The target was a DUF1643 domain-containing protein from Bacillaceae.

Target sequence: MGEKRLNRFGLNCTWDEGRGKVTFILCNHSIGDEGQADLTLRRCVNYARNWGYGSLDVVNLFPQITTDPSALIESQESRQGENDSYIIRSIEGADRVIFGWGEVEKRIPKRAGEVKALVPTEKQFCLSRTANGKYPRHPSRLRRDLLPVSWG

Starting minibinder sequence: MKKYKKIFKKFFKKLIKELKKTKNDSEALEVANKYEQELNKFLGKKAYFDIFVYYEDGKLFLAVGVMDGENLELSEKIKKLIFKEMSELKKLLE

Predicted structure:
């Protein structure tokens, strides 16, 4: 029940300074049940921790907070410029960038392409690709022992 | 920022003390939610604070997350203080 922001630009989580940072780029923030939102973030923390990093950022293609990515309104979001600035700063500080927005990219190919272009090729990674090889799978429900795979 | 350092240090000591009394994810999450709400009340719009806790093989994992508030320069200073104080105090968890 508290006051909630309608938009979030990103979350930085740190547990061991000096061990480097990884950035996950997902589709959008969730405001669903606290347990379910935490499960996605917990999974990202687990991956980063298992890979030896001490910090992570989670940033999103869209700043809107919703539990339904298919309901996202991608054009004319007034806070998108601020969101891009946060994404850029997160990428600059990261050793690796993990794409994880899933097949929602089919509906938003322009936005996904814009964000991919912000990431230097040598930093582009994902956890896994969809069966057709085209889209970076979302971290939810993936095996916990995955290693980052080059995207390019 | 000296005043914030004192507040965060006291806050994290209390948080860790209560977390050490927990035995599973449910109990740890309840403690985390209480302290998350308390610190966010104090921070207002200067930053937004999240606590991540869970048990793995009987051992508690603790991490904190910070999101920027309205003033990015102030948020960054707060973030650095929070991470520094948490890093120093996590050793108490074993």

All structures and binding effects here were computed rather than measured, and could be mistaken.

## Mutant 1: positions 54 and 79

The takeaway for Y to R at binder position 54 with K to R at position 79 was that predicted binding deteriorated. In the starting design, Y54 on the first strand lay against target R42 and N46 and hydrogen-bonded to N46 and R49, while K79 on the third helix rested on target N12. The mutant could not be placed reliably. Repulsion between the new R54 and the target's arginines was plausible, but neither mutation was tested alone. The starting design remained the template.

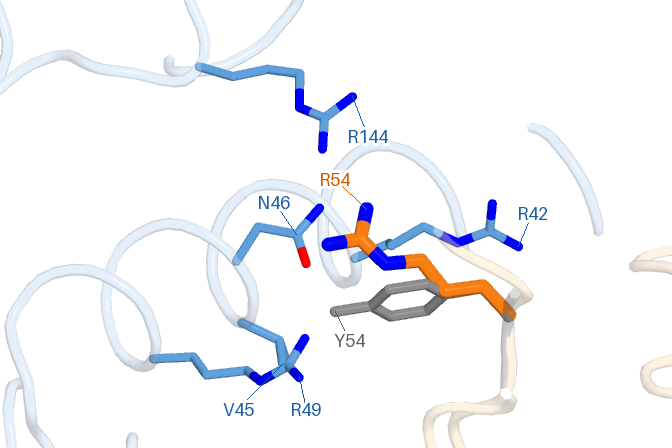
Y to R at position 54, overlaid on the earlier pose near target R42, N46 and R49, with the old side chain gray, the new one orange and target residues blue. The close-ups each come from a single predicted structure, whose polar contacts are dashed; only those that persist from model to model count as bonds in the text.

## Mutant 2: positions 53 and 61

The mutant combining V to D at position 53 and F to W at position 61 underperformed the template in predicted binding. V53 had only grazed target R42, whereas F61, on the second strand, had nestled against target W15, V45 and R49. No dependable pose emerged. Either the new charge or the larger ring could have been responsible.

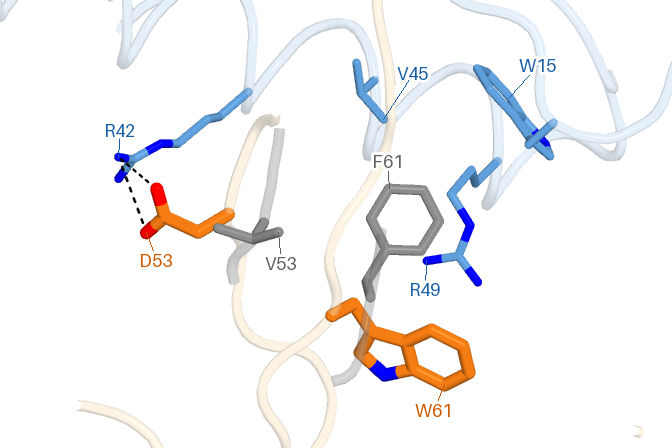
V to D at position 53 and F to W at position 61, with target W15, R42, V45 and R49.

## Mutant 3: position 83

When F to K at position 83 was made, the binder was predicted to bind far better. On the third helix, phenylalanine had leaned on target N12 and T14; lysine only brushed those residues and E17. The pose shifted, bringing binder D68 against target G10, with a hydrogen bond to its backbone, and binder L72 against target Y86. A flexible, charged side chain may have suited this polar patch and let the binder settle differently. This mutant became the template.

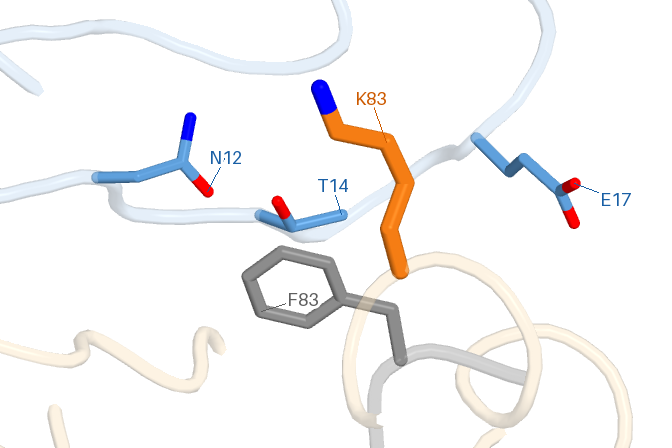
F to K at position 83, with target N12, T14 and E17.

## Mutant 4: position 86

With M to F at position 86, the binder's modelled grip worsened. Both side chains reached from the third helix to target T14 and W15, but binder Y48 lost its contact with target R5. The rigid ring may have fitted less comfortably than pliable methionine, although the local contacts did not show why.

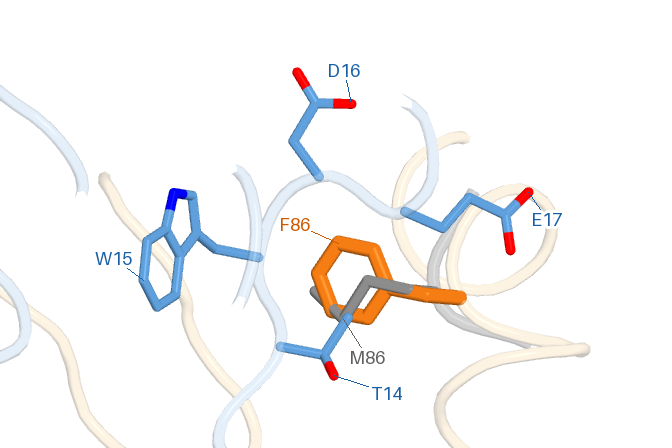
M to F at position 86, with target T14, W15, D16 and E17.

## Mutant 5: position 68

For D to P at position 68, the verdict was weaker predicted binding. D68, on the second strand, had sat against target G10 and hydrogen-bonded to it, including backbone to backbone. Proline instead touched target F9 and Y86. Lacking both an amide hydrogen and a polar side chain, it probably could not maintain that pairing.

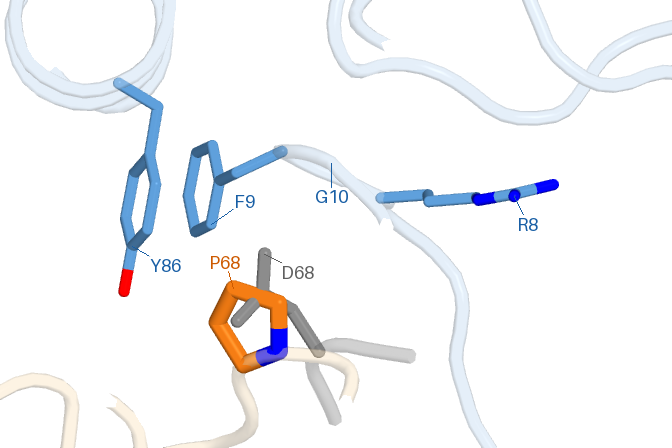
D to P at position 68, with target F9, G10 and Y86.

## Mutant 6: position 61

The mutant carrying F to E at position 61 fell far short of the template in predicted binding. The ring that had met target W15, V45 and R49 was gone, and no trustworthy pose was found. Despite the nearby arginine, this site appeared to need a hydrophobic group, since burying a carboxylate against tryptophan and valine is costly.

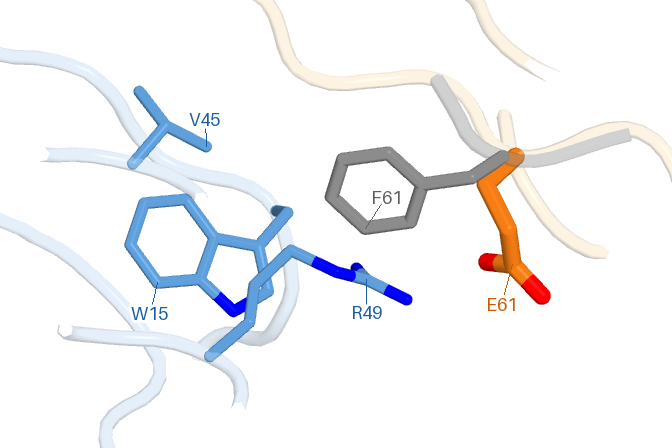
F to E at position 61, with target W15, V45 and R49.

## Mutant 7: positions 64 and 83

Once V to T at position 64 and K to Y at position 83 were made, the binder was expected to bind far worse. T64 preserved the backbone hydrogen bond to target T14. Y83 pressed on target N12 and T14, which lysine had only skimmed, and hydrogen-bonded to N12, but binder D68 lost its hold on target G10. A ring at 83 may have disfavored that pairing, though the threonine could also have contributed.

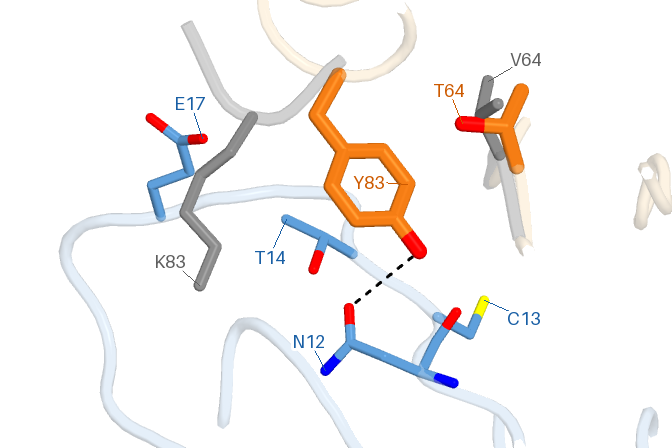
V to T at position 64 and K to Y at position 83, with the old binder overlaid on the new pose near target N12 and T14.

## Mutant 8: position 48

With Y to N at position 48, the binder was predicted to grip about as well as before. Tyrosine on the first strand had rested against target R5, while asparagine found no lasting partner. That contact therefore seemed dispensable. The template kept Y48.

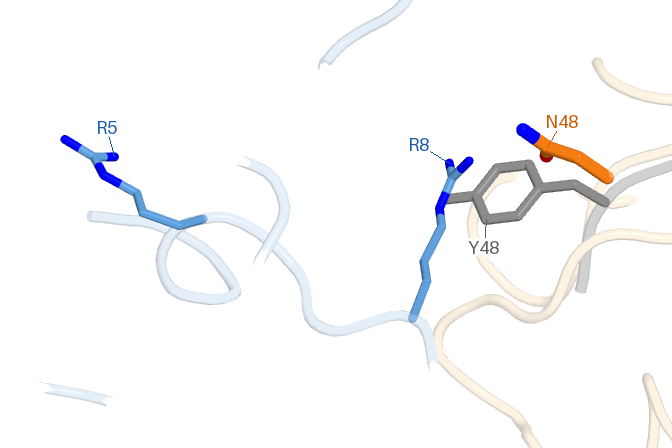
Y to N at position 48, with target R5 and R8.

## Mutant 9: positions 63 and 67

The result of A to P at position 63 with M to V at position 67 was a steep fall in predicted binding. Position 63 still touched target W15, and position 67 still met target R8 and L11, but binder Y54 lost its hydrogen bond to target R49. So small a change in contacts explained little. Proline may have strained the second strand, or valine may have filled its site less well.

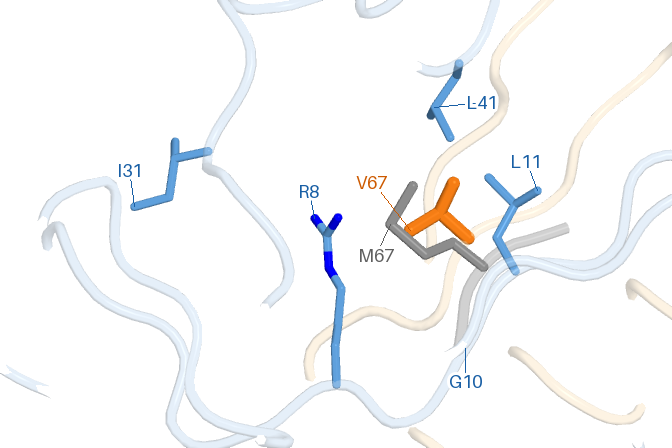
M to V at position 67, with target R8, G10 and L11.

## Mutant 10: position 54

The mutant with Y to E at position 54 outperformed the template in predicted binding. Glutamate gave up tyrosine's hydrogen bonds to target N46 and R49, making only glancing contact with them and R42. Binder Y48 also moved from target R5 to R8. Attraction between a negative charge and the neighboring arginines, which needs no tight contact, was a likely reason for the gain. E54 joined K83 in the template.

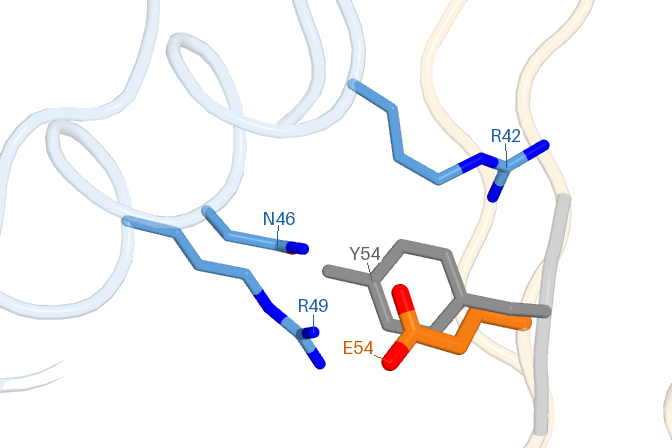
Y to E at position 54, with target R42, N46 and R49.

## Mutant 11: positions 68 and 83

When D to P at position 68 and K to F at position 83 were made, the binder was predicted to bind worse. Proline exchanged hydrogen bonds to target G10 and Y86 for contact with F9 and Y86. F83 settled back onto target N12 and T14, while binder M86 left target T14 and W15 and binder K90 lost a salt bridge to target D16. Both residues had been disfavored in earlier single comparisons, but their shares here were unresolved.

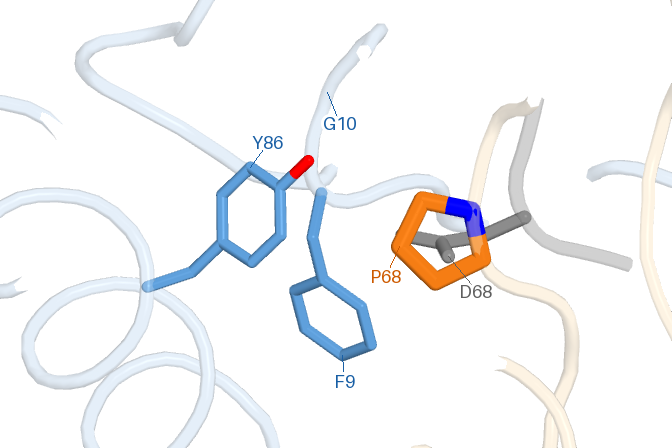
D to P at position 68, with target F9, G10 and Y86.

## Mutant 12: position 54

With E to F at position 54, the binder's computed grip weakened. The ring lay against target R42 more fully than glutamate had, and binder D25 gained a salt bridge to that arginine while binder F52 lost contact with it. Binder Y48 returned from target R8 to R5. The result suggested that negative charge at 54 mattered more than aromatic contact.

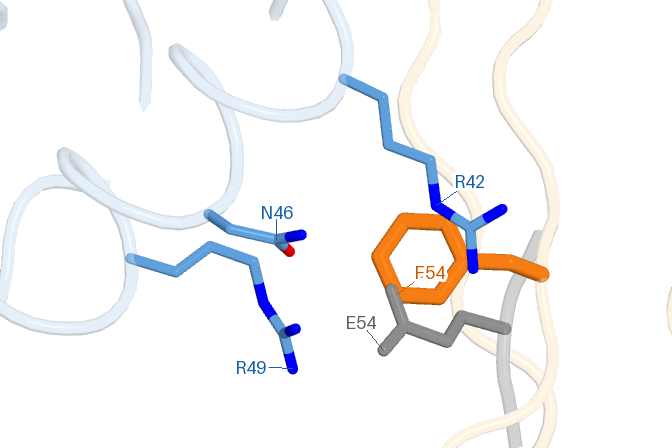
E to F at position 54, with target R42, N46 and R49.

## Mutant 13: positions 52 and 61

The takeaway for F to N at position 52 with F to M at position 61 was that predicted binding deteriorated sharply. F52 had covered target C13, L41, R42 and V45, and F61 had covered target W15, V45 and R49. Without both rings, the mutant had no reliable placement. They probably formed the interface's hydrophobic center, although this pairing could not apportion the loss.

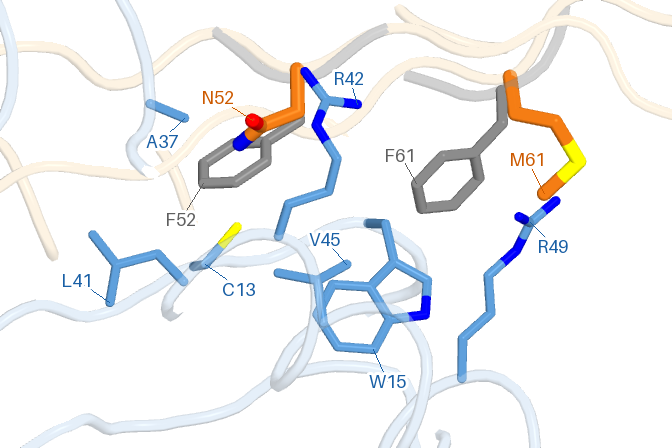
F to N at position 52 and F to M at position 61, overlaid on the earlier pose near target C13, W15, L41 and V45.

## Mutant 14: position 36

The mutant bearing E to R at position 36 roughly paralleled the template in predicted binding. Glutamate on the second helix had skimmed target G35 and Q36, and arginine just reached target M1. Tolerance of a charge reversal suggested a peripheral position. The mutation was not kept.

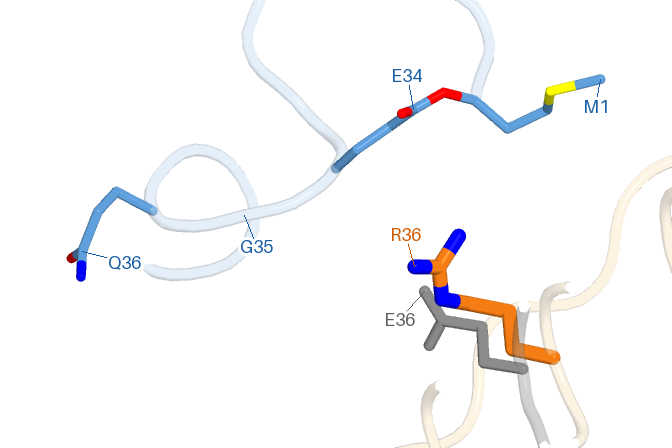
E to R at position 36, with target M1, G35 and Q36.

## Mutant 15: positions 36 and 50

Once E to S at position 36 and D to Y at position 50 were made, the binder was expected to bind better. Serine dropped the faint contacts with target G35 and Q36. On the first strand, tyrosine lay against target L11 and L41, which aspartate had scarcely reached, and binder M67 gained contact with target H29. Covering the leucines was a plausible benefit, but neither mutation was isolated. Both entered the template.

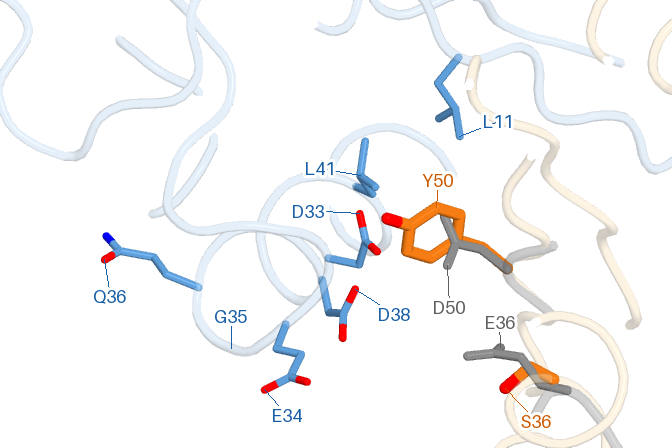
E to S at position 36 and D to Y at position 50, with target L11, G35, Q36 and L41.

## Mutant 16: position 63

With A to W at position 63, the binder's modelled grip became far worse. Alanine had touched target W15; tryptophan spread across W15, V45 and R49. Binder F61 lost target W15 and V45, and binder V64 lost its backbone bond to target T14. The bulky ring apparently displaced its neighbor and disturbed the strand pairing, which new contacts with target F9, G10 and Q36 did not offset.

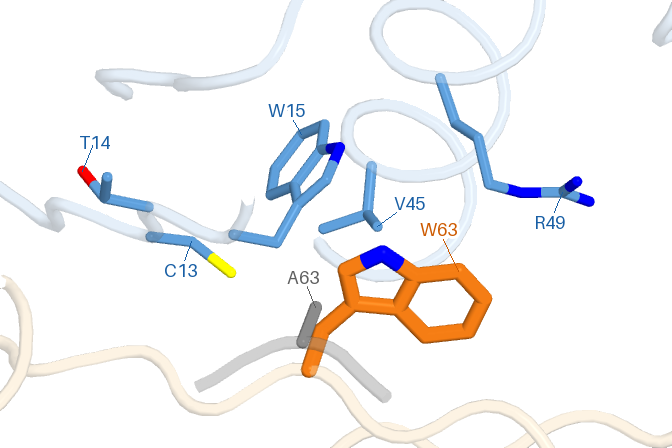
A to W at position 63, with target T14, W15, V45 and R49.

## Mutant 17: position 50

For Y to K at position 50, the verdict was that predicted binding held about steady. Lysine retained contact with target L11 and L41, added Q36 and A37, and hydrogen-bonded to the backbones of D33 and Q36. Binder D68 gained hydrogen bonds to target R8 and F9, while binder M67 lost target H29. Lysine's long hydrocarbon stem may have stood in for the ring. The template kept Y50.

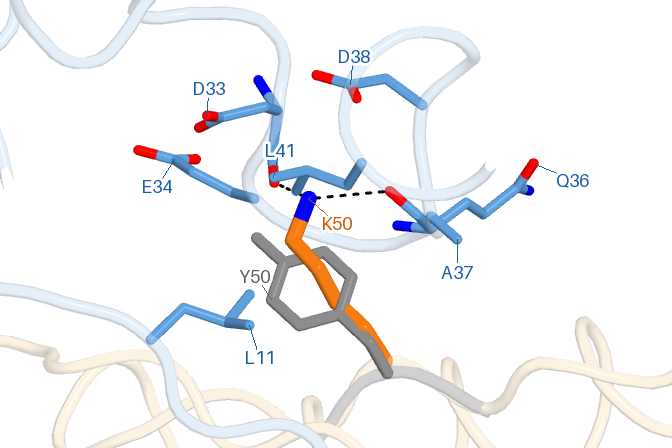
Y to K at position 50, with target L11, D33, Q36, A37 and L41.

## Mutant 18: position 66

The mutant with V to Y at position 66 trailed the template in predicted binding. Its own backbone bond to target N12 survived, but the flanking hydrogen bonds, from binder V64 to target T14 and from binder D68 to target G10, disappeared. The larger side chain may have nudged the second strand out of alignment.

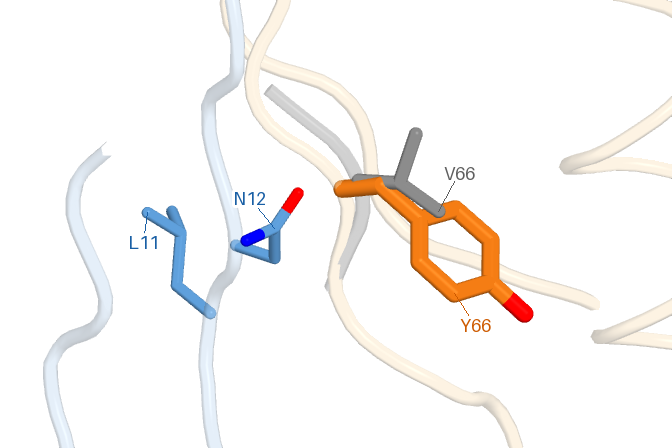
V to Y at position 66, with target L11 and N12.

## The final template

Mutant 15 was the best design overall, with far better predicted binding than the start. It carried E to S at position 36, D to Y at position 50, Y to E at position 54 and F to K at position 83, and its interface was modelled with confidence.

Final sequence: MKKYKKIFKKFFKKLIKELKKTKNDSEALEVANKYSQELNKFLGKKAYFYIFVEYEDGKLFLAVGVMDGENLELSEKIKKLIKKEMSELKKLLE

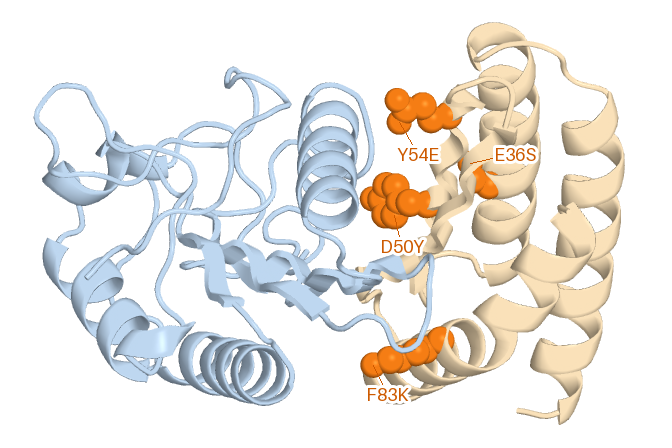
The final complex, with the target pale blue, the binder pale orange and side chains that differ from the start as orange spheres.

## What the target wanted

The predictions favored a binder strand paired with the target's backbone, joining binder V64, V66 and D68 to target T14, N12 and G10, respectively. Beside it, they favored hydrophobic rings at binder positions 52 and 61 over target C13, W15, L41 and V45, with a small alanine at 63 leaving room. Tyrosine or lysine at 50 served about equally to cover target L11 and L41.

Around this center, the preferred design set acidic E54 and E56 in salt bridges with target R49, and K90 in another with target D16. Its flexible M67 met target R8, L11 and H29, and its M86 met target T14 and W15. Lysine was preferred at binder position 83, even though it made less contact than a ring.

The predictions argued against a negative charge at binder position 61, bulky rings at 63 or 66, proline at 68, and phenylalanine at 54, 83 or 86. Added side-chain contact generally did not pay when the backbone pairing was disturbed along with it.